# Side-chain changes in an antibody against a DUF4286 protein

The target is a DUF4286 domain-containing protein: MTEPRQTHMVFVDIDPEEEAAFDDWYDNTHLPQILACPGWLDARREKCLEGGPRHVAIYTITGPEAYETPEFDAIKGFGPFTDRIRNFRRVRLTNN

The starting binder is an antibody Fv: VH: QVQLVQSGAEVKKPGASVKVSCKASGYSSNDYLLEWVRQAPRQGLEWMGEIGPKGRDTRLNQKFKDRVTMTRDTSTSTVYMELSSLRSEDTAVYYCARYDFWLGRFYWGQGTLVTVSS VL: DIVMTQTPLSLSVTPGQPASISCRSSQSLDYGLPQNRLYWYLHKPGQPPQLLIYEVSNRFSGVPDRFSGSGSGTDFTLKISRVEAEDVGVYYCMQADEKPFTFGGGTKVEIK

This is the structural model for those sequences.
């Protein structure tokens, strides 16, 4: 039986001159750290072609408890880029 | 659980300065934005500004720009907000708050009453 | 700056009756996504503001289900389906879409 799952989506802009460093940090540090946390099952990054901020991260999580673990508390925000991101939005989705 | 613990109440005279501290307990990172908001009896709630990670990049409400200084001491996980040239209308409760990007909401400190009286 | 206009300025409500508070922003809070950064707080003297609703319509943990938020774009509403004595205080909307973050002027809710 498949357990209910939720999707967490993040949308954000970063200045073009920061983008290469941001991609490198996100892909090689941030995503691996998040995926090591209990309840964070899968992640991917995509670029938004239109309609929203350019950078999109899409996570599969077990549910609300995923946000409240000691492991997740240790890795928050946008690390060294926290004061550099703009137009942040988040979306949470659940199964139909 | 994340808590923001602020310094105690202060009584100041007009023309003086006040420095309010805000320390995060139960949270280990310096990679958060910290906001300052005040509640004056007749003015409601006002955003004063914010300080970024490692004490870099402040953004200040223009109303306070010339009188507010924000600093961060990373060794103690404490942020300070200093308001100078105090007047009686600066009597207010001053709150720090932190946005959680993953949960999409702010956590608030308990508040610090600053009373300015001659 | 985004101006947040709250109406009414005060409400006097018979216990058990509904209440509705409007918040209008001077520009759209919709940056191409449905989750506006719009919050509702209840403030009581001597306490920090209590979060009721985050991102338009999400009730914060422990907030009774008689509170609901709705809206989009420039028009947002907080509803209390049955006002109770502990609901007395000043309600504020807040936008965090762009800096400076701004609050509505507040709506005082009283029991008559």

HC and LC mark the antibody's heavy and light chains, each numbered sequentially; residues without a chain label belong to the target. The site includes an aromatic-rich region around Trp40, Tyr59, Tyr67 and Phe72, a loop running from Lys76 through Asp83 to Phe88, and a strand carrying Arg89 and Arg90.

All structures and binding outcomes here are computed predictions, not measurements. Each variant is compared with the reference, the best design so far.

## 1. HC Asp100 to Tyr, LC Leu33 to Met

What happens with an aromatic ring in CDR-H3 and a more flexible side chain in CDR-L1?

Result: Predicted binding is far weaker. In the reference, HC Asp100 forms a salt bridge with Lys76, and LC Leu33 rests against Phe11 and Arg89. Losing the bridge is a plausible cause, but the variant has no reliable pose to inspect.

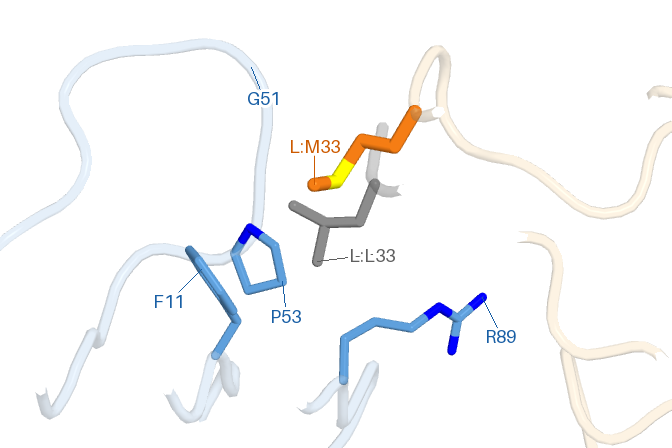
LC Leu33 to Met is overlaid on the reference pose near Phe11, Pro53 and Arg89, with the old side chain gray, the new orange and the target blue. In every panel, a dashed line is a polar contact in that particular model; the text follows the consensus of the predictions, so the two can differ.

## 2. HC Arg56 to Lys, HC Asp100 to Asn

How much do two conservative changes matter?

Result: The calculation strongly disfavors them and cannot place the antibody with confidence. HC Arg56 in CDR-H2 pairs with Asp83, and lysine keeps its charge. Asparagine removes the charge facing Lys76, making it the likelier culprit.

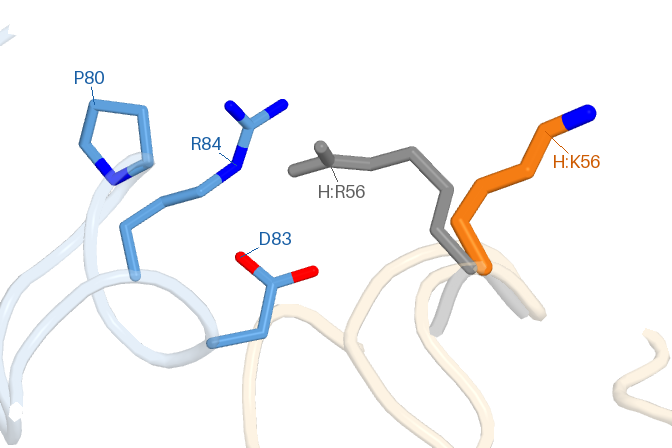
HC Arg56 to Lys is overlaid on the reference pose beside Asp83 and Arg84.

## 3. HC Trp102 to Leu, LC Glu55 to Thr

What do smaller side chains do in CDR-H3 and CDR-L2?

Result: The predicted loss is large, and the pose is uncertain. In the reference, HC Trp102 nestles among His8, Ile34, Trp40, Tyr59, Tyr67 and Phe72, a space leucine probably cannot fill. Threonine also gives up the salt bridge from LC Glu55 to Arg90.

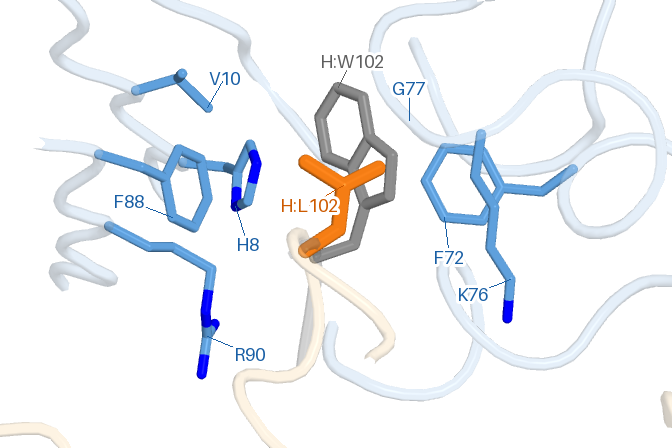
HC Trp102 to Leu is shown with His8, Phe72, Lys76 and Arg90.

## 4. HC Phe101 to Gly, LC Asp97 to Glu

What if CDR-H3 sheds a ring while an acid in CDR-L3 grows longer?

Result: This variant is expected to be a much weaker binder. No dependable pose emerges, but glycine cannot reproduce the packing of HC Phe101 against Phe78, Thr82, Ile85 and Phe88. Lengthening LC Asp97 may also disturb its salt bridge with Arg89.

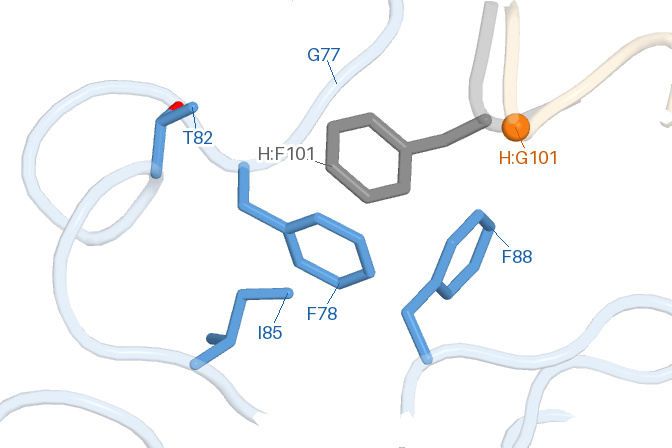
HC Phe101 to Gly is shown with Phe78, Thr82, Ile85 and Phe88.

## 5. HC Gly104 to Gln

What does adding a side chain do further along CDR-H3?

Result: It is predicted to be very harmful. HC Gly104 only grazes Arg90, and the variant lacks a trustworthy pose, so contacts explain little. The loop may need glycine's small size or backbone freedom.

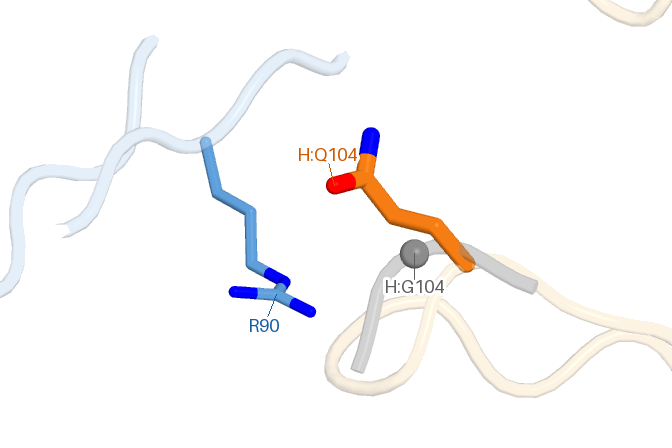
HC Gly104 to Gln appears beside Arg90.

## 6. LC Arg37 to Gln, LC Glu55 to Ser

How does the light chain respond when opposite charges both become neutral?

Result: The pair is predicted to be harmless, and the reference stays. LC Arg37 lies against the like-charged Arg89, whereas glutamine merely brushes Phe88. Serine loses the salt bridge to Arg90. Relieved repulsion may offset lost attraction, or neither may matter much.

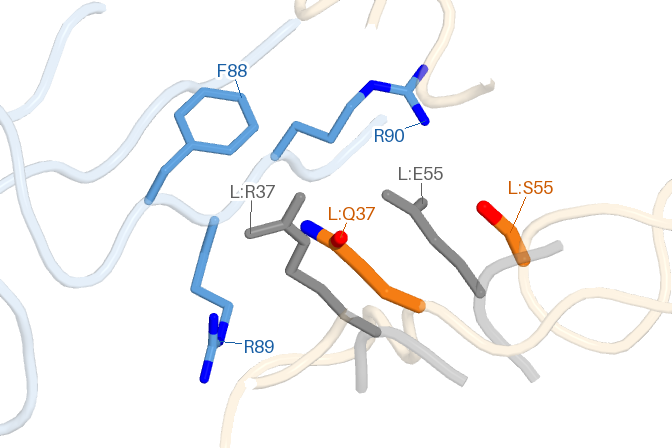
LC Arg37 to Gln and LC Glu55 to Ser appear with Phe88, Arg89 and Arg90.

## 7. HC Asp100 to Ser

What does a small polar residue do here on its own?

Result: Predicted binding is far weaker, with no reliable pose. Tyrosine, asparagine and serine all remove the charge that pairs with Lys76, and all accompany large losses. This isolated change suggests that the salt bridge matters.

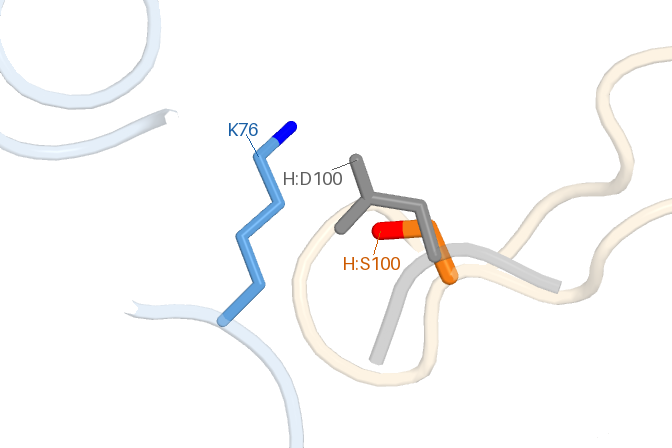
HC Asp100 to Ser is overlaid on the reference pose beside Lys76.

## 8. HC Gly52 to Ala, HC Tyr99 to Asp

What follows from an extra methyl in CDR-H2 and another acid in CDR-H3?

Result: The calculation disfavors the pair. HC Ala52 presses on Asp83, which glycine hardly reaches, but HC Asp99 loses tyrosine's contact with Phe88. The pose shifts, drawing HC Leu33 and HC Pro53 off Asp83, and a new salt bridge from HC Arg98 to Asp73 apparently does not compensate.

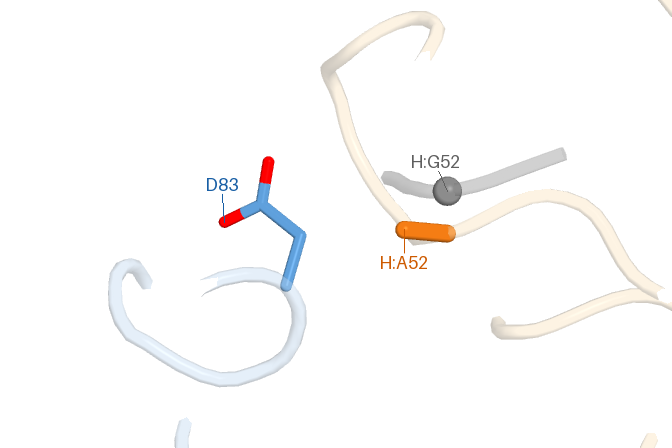
HC Gly52 to Ala appears beside Asp83.

## 9. HC Phe101 to Ile

How does a branched hydrophobic side chain compare with a ring?

Result: It brings a predicted loss. Isoleucine keeps Phe88 but loses Phe78, Thr82 and Ile85, while neighboring HC Trp102 slips off Ile34 and Trp40. The ring probably both covers the target loop and helps seat the tryptophan.

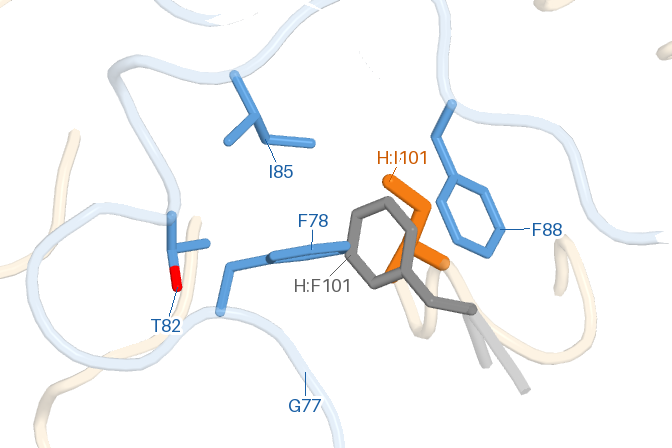
HC Phe101 to Ile is shown with Phe78, Thr82, Ile85 and Phe88.

## 10. LC Asn36 to Ser, LC Arg37 to Tyr

What do two hydroxyl-bearing residues do in CDR-L1?

Result: Predicted binding is about the same, so neither is kept. LC Tyr37 removes the like charge near Arg89, lies against Phe88 and Arg89, and hydrogen-bonds to their backbones. LC Ser36 just reaches Arg89. The contacts do not explain why no gain follows.

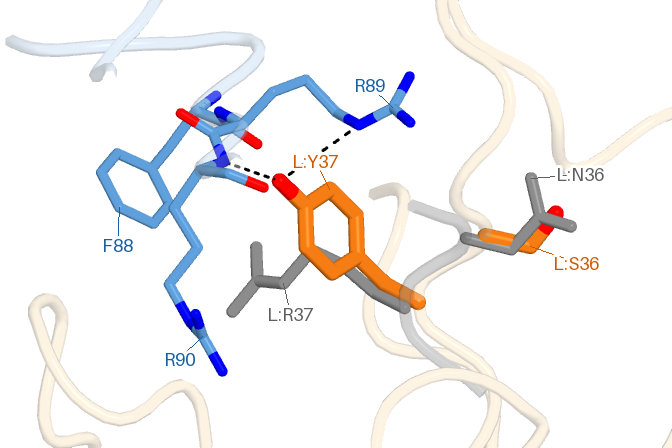
LC Arg37 to Tyr and LC Asn36 to Ser appear with Phe88, Arg89 and Arg90.

## 11. HC Phe101 to Leu, LC Leu33 to Phe

What if the chains trade a phenylalanine and a leucine?

Result: The variant is expected to be a weaker binder. HC Leu101 holds Phe78 and Phe88 but loses Thr82 and Ile85, while LC Phe33 adds contact with Pro53. Given variant 9, the missing heavy-chain ring is the likelier cause.

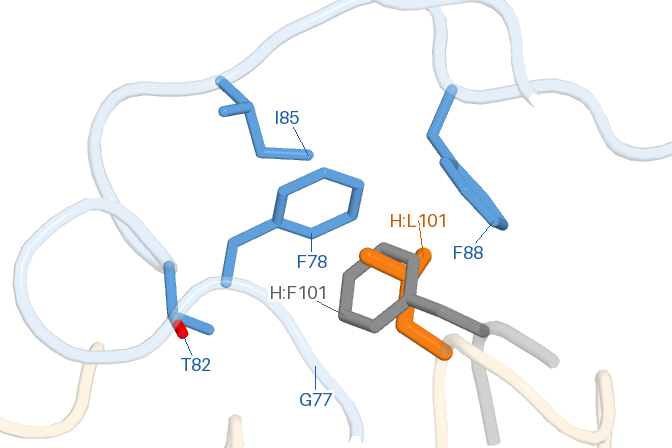
HC Phe101 to Leu is shown with Phe78, Thr82, Ile85 and Phe88.

## 12. LC Pro34 to Phe, LC Arg37 to Phe

How does CDR-L1 fare with two phenylalanines?

Result: Predicted binding is stronger, and this becomes the reference. Where proline makes no steady contact, LC Phe34 meets Phe11, Pro53, Arg89 and Val91, taking over from LC Leu33. LC Phe37 rests on Phe88 and Arg89 without charge repulsion. Covering the largely nonpolar Phe11 patch may explain the gain, though neither change is tested alone.

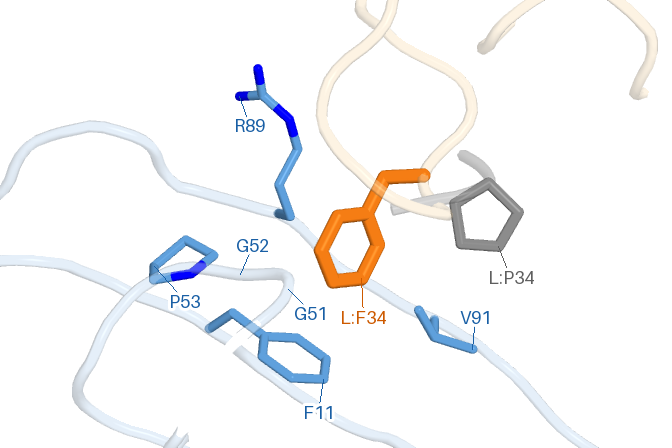
LC Pro34 to Phe is shown with Phe11, Pro53, Arg89 and Val91.

## 13. LC Leu33 to Phe, LC Asn36 to Ser

What do these two previously seen changes do in the altered loop?

Result: The calculation favors them, and both carry forward. Neither old residue touches the target steadily; afterward, LC Phe33 only skims Gly51 and LC Ser36 still has no stable partner. Contacts leave the gain unexplained, although an effect on loop shape is possible.

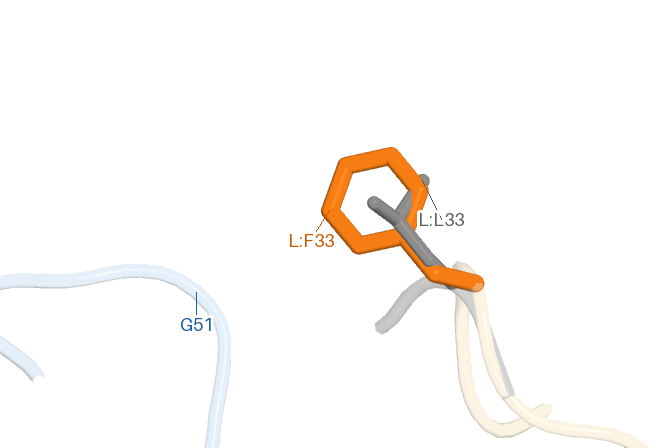
LC Leu33 to Phe appears beside Gly51.

## 14. HC Asp57 to Lys, LC Glu55 to Gln

What comes of reversing a charge in CDR-H2 and neutralizing one in CDR-L2?

Result: A large predicted loss follows. HC Asp57 sits against the like-charged Asp83, but lysine there meets another like charge, Arg84. LC Gln55 replaces the Arg90 salt bridge with a hydrogen bond, and HC Phe101 loses Thr82. Either change could be responsible, though variant 6 tolerates losing that bridge in a different setting.

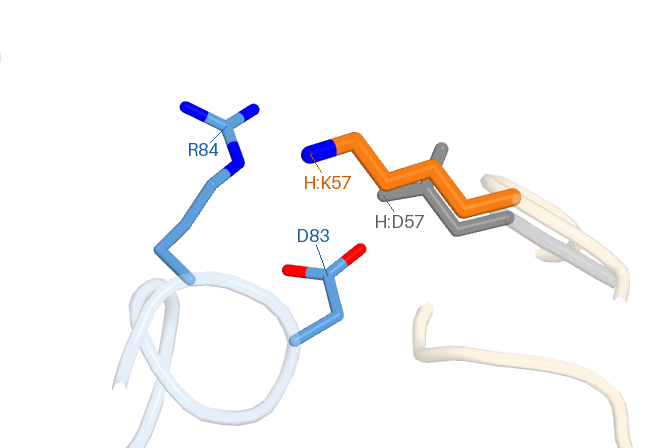
HC Asp57 to Lys appears with Asp83 and Arg84.

## 15. HC Leu33 to Phe

What does a larger hydrophobic side chain do in CDR-H1?

Result: It is predicted to be helpful and is kept. Leucine contacts Asp83, while phenylalanine covers Thr82 as well. Nearby, HC Asp31 gains hydrogen bonds to the backbones of Gly77 and Phe78, suggesting that the ring settles CDR-H1 against the target loop.

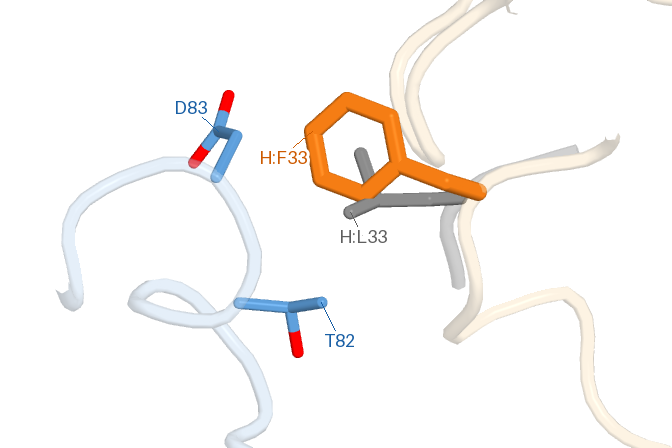
HC Leu33 to Phe appears with Thr82 and Asp83.

## What the target wants

Variant 15 is the best overall and is expected to be a far stronger binder than the start. It carries HC Phe33 with LC Phe33, LC Phe34, LC Ser36 and LC Phe37.

Its sequence is: VH: QVQLVQSGAEVKKPGASVKVSCKASGYSSNDYFLEWVRQAPRQGLEWMGEIGPKGRDTRLNQKFKDRVTMTRDTSTSTVYMELSSLRSEDTAVYYCARYDFWLGRFYWGQGTLVTVSS VL: DIVMTQTPLSLSVTPGQPASISCRSSQSLDYGFFQSFLYWYLHKPGQPPQLLIYEVSNRFSGVPDRFSGSGSGTDFTLKISRVEAEDVGVYYCMQADEKPFTFGGGTKVEIK

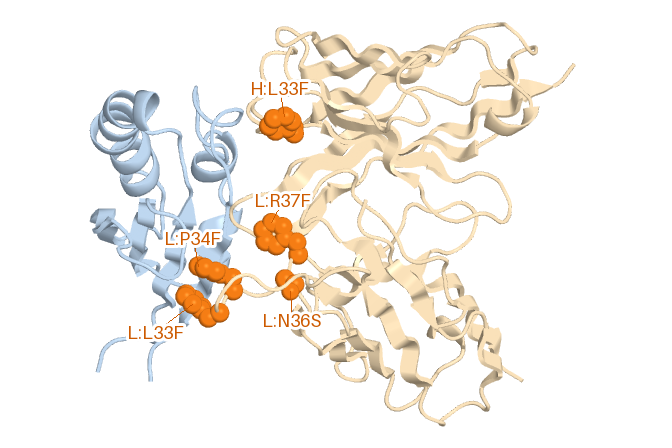
The final complex shows the target in pale blue, the binder in pale orange and the side chains that differ from the start as orange spheres.

The predictions favor a CDR-H3 core with an acid at HC 100 facing Lys76, phenylalanine at HC 101 against the target loop, tryptophan at HC 102 among the aromatics, and glycine at HC 104. Around it they favor rings: at HC 33 over Thr82 and Asp83, and jointly at LC 34 and LC 37 over Phe11, Phe88 and Arg89. LC Phe33 and LC Ser36 are favored together despite little contact.

The best design also retains HC Tyr99 against Phe88 and acids at LC 55 and LC 97 facing Arg90 and Arg89, though none is tested alone. The calculations argue against neutralizing HC Asp100, shrinking the core aromatics or replacing HC Gly104 with a long side chain. Less certainly, they also discourage a positive charge at HC 57, near Arg84.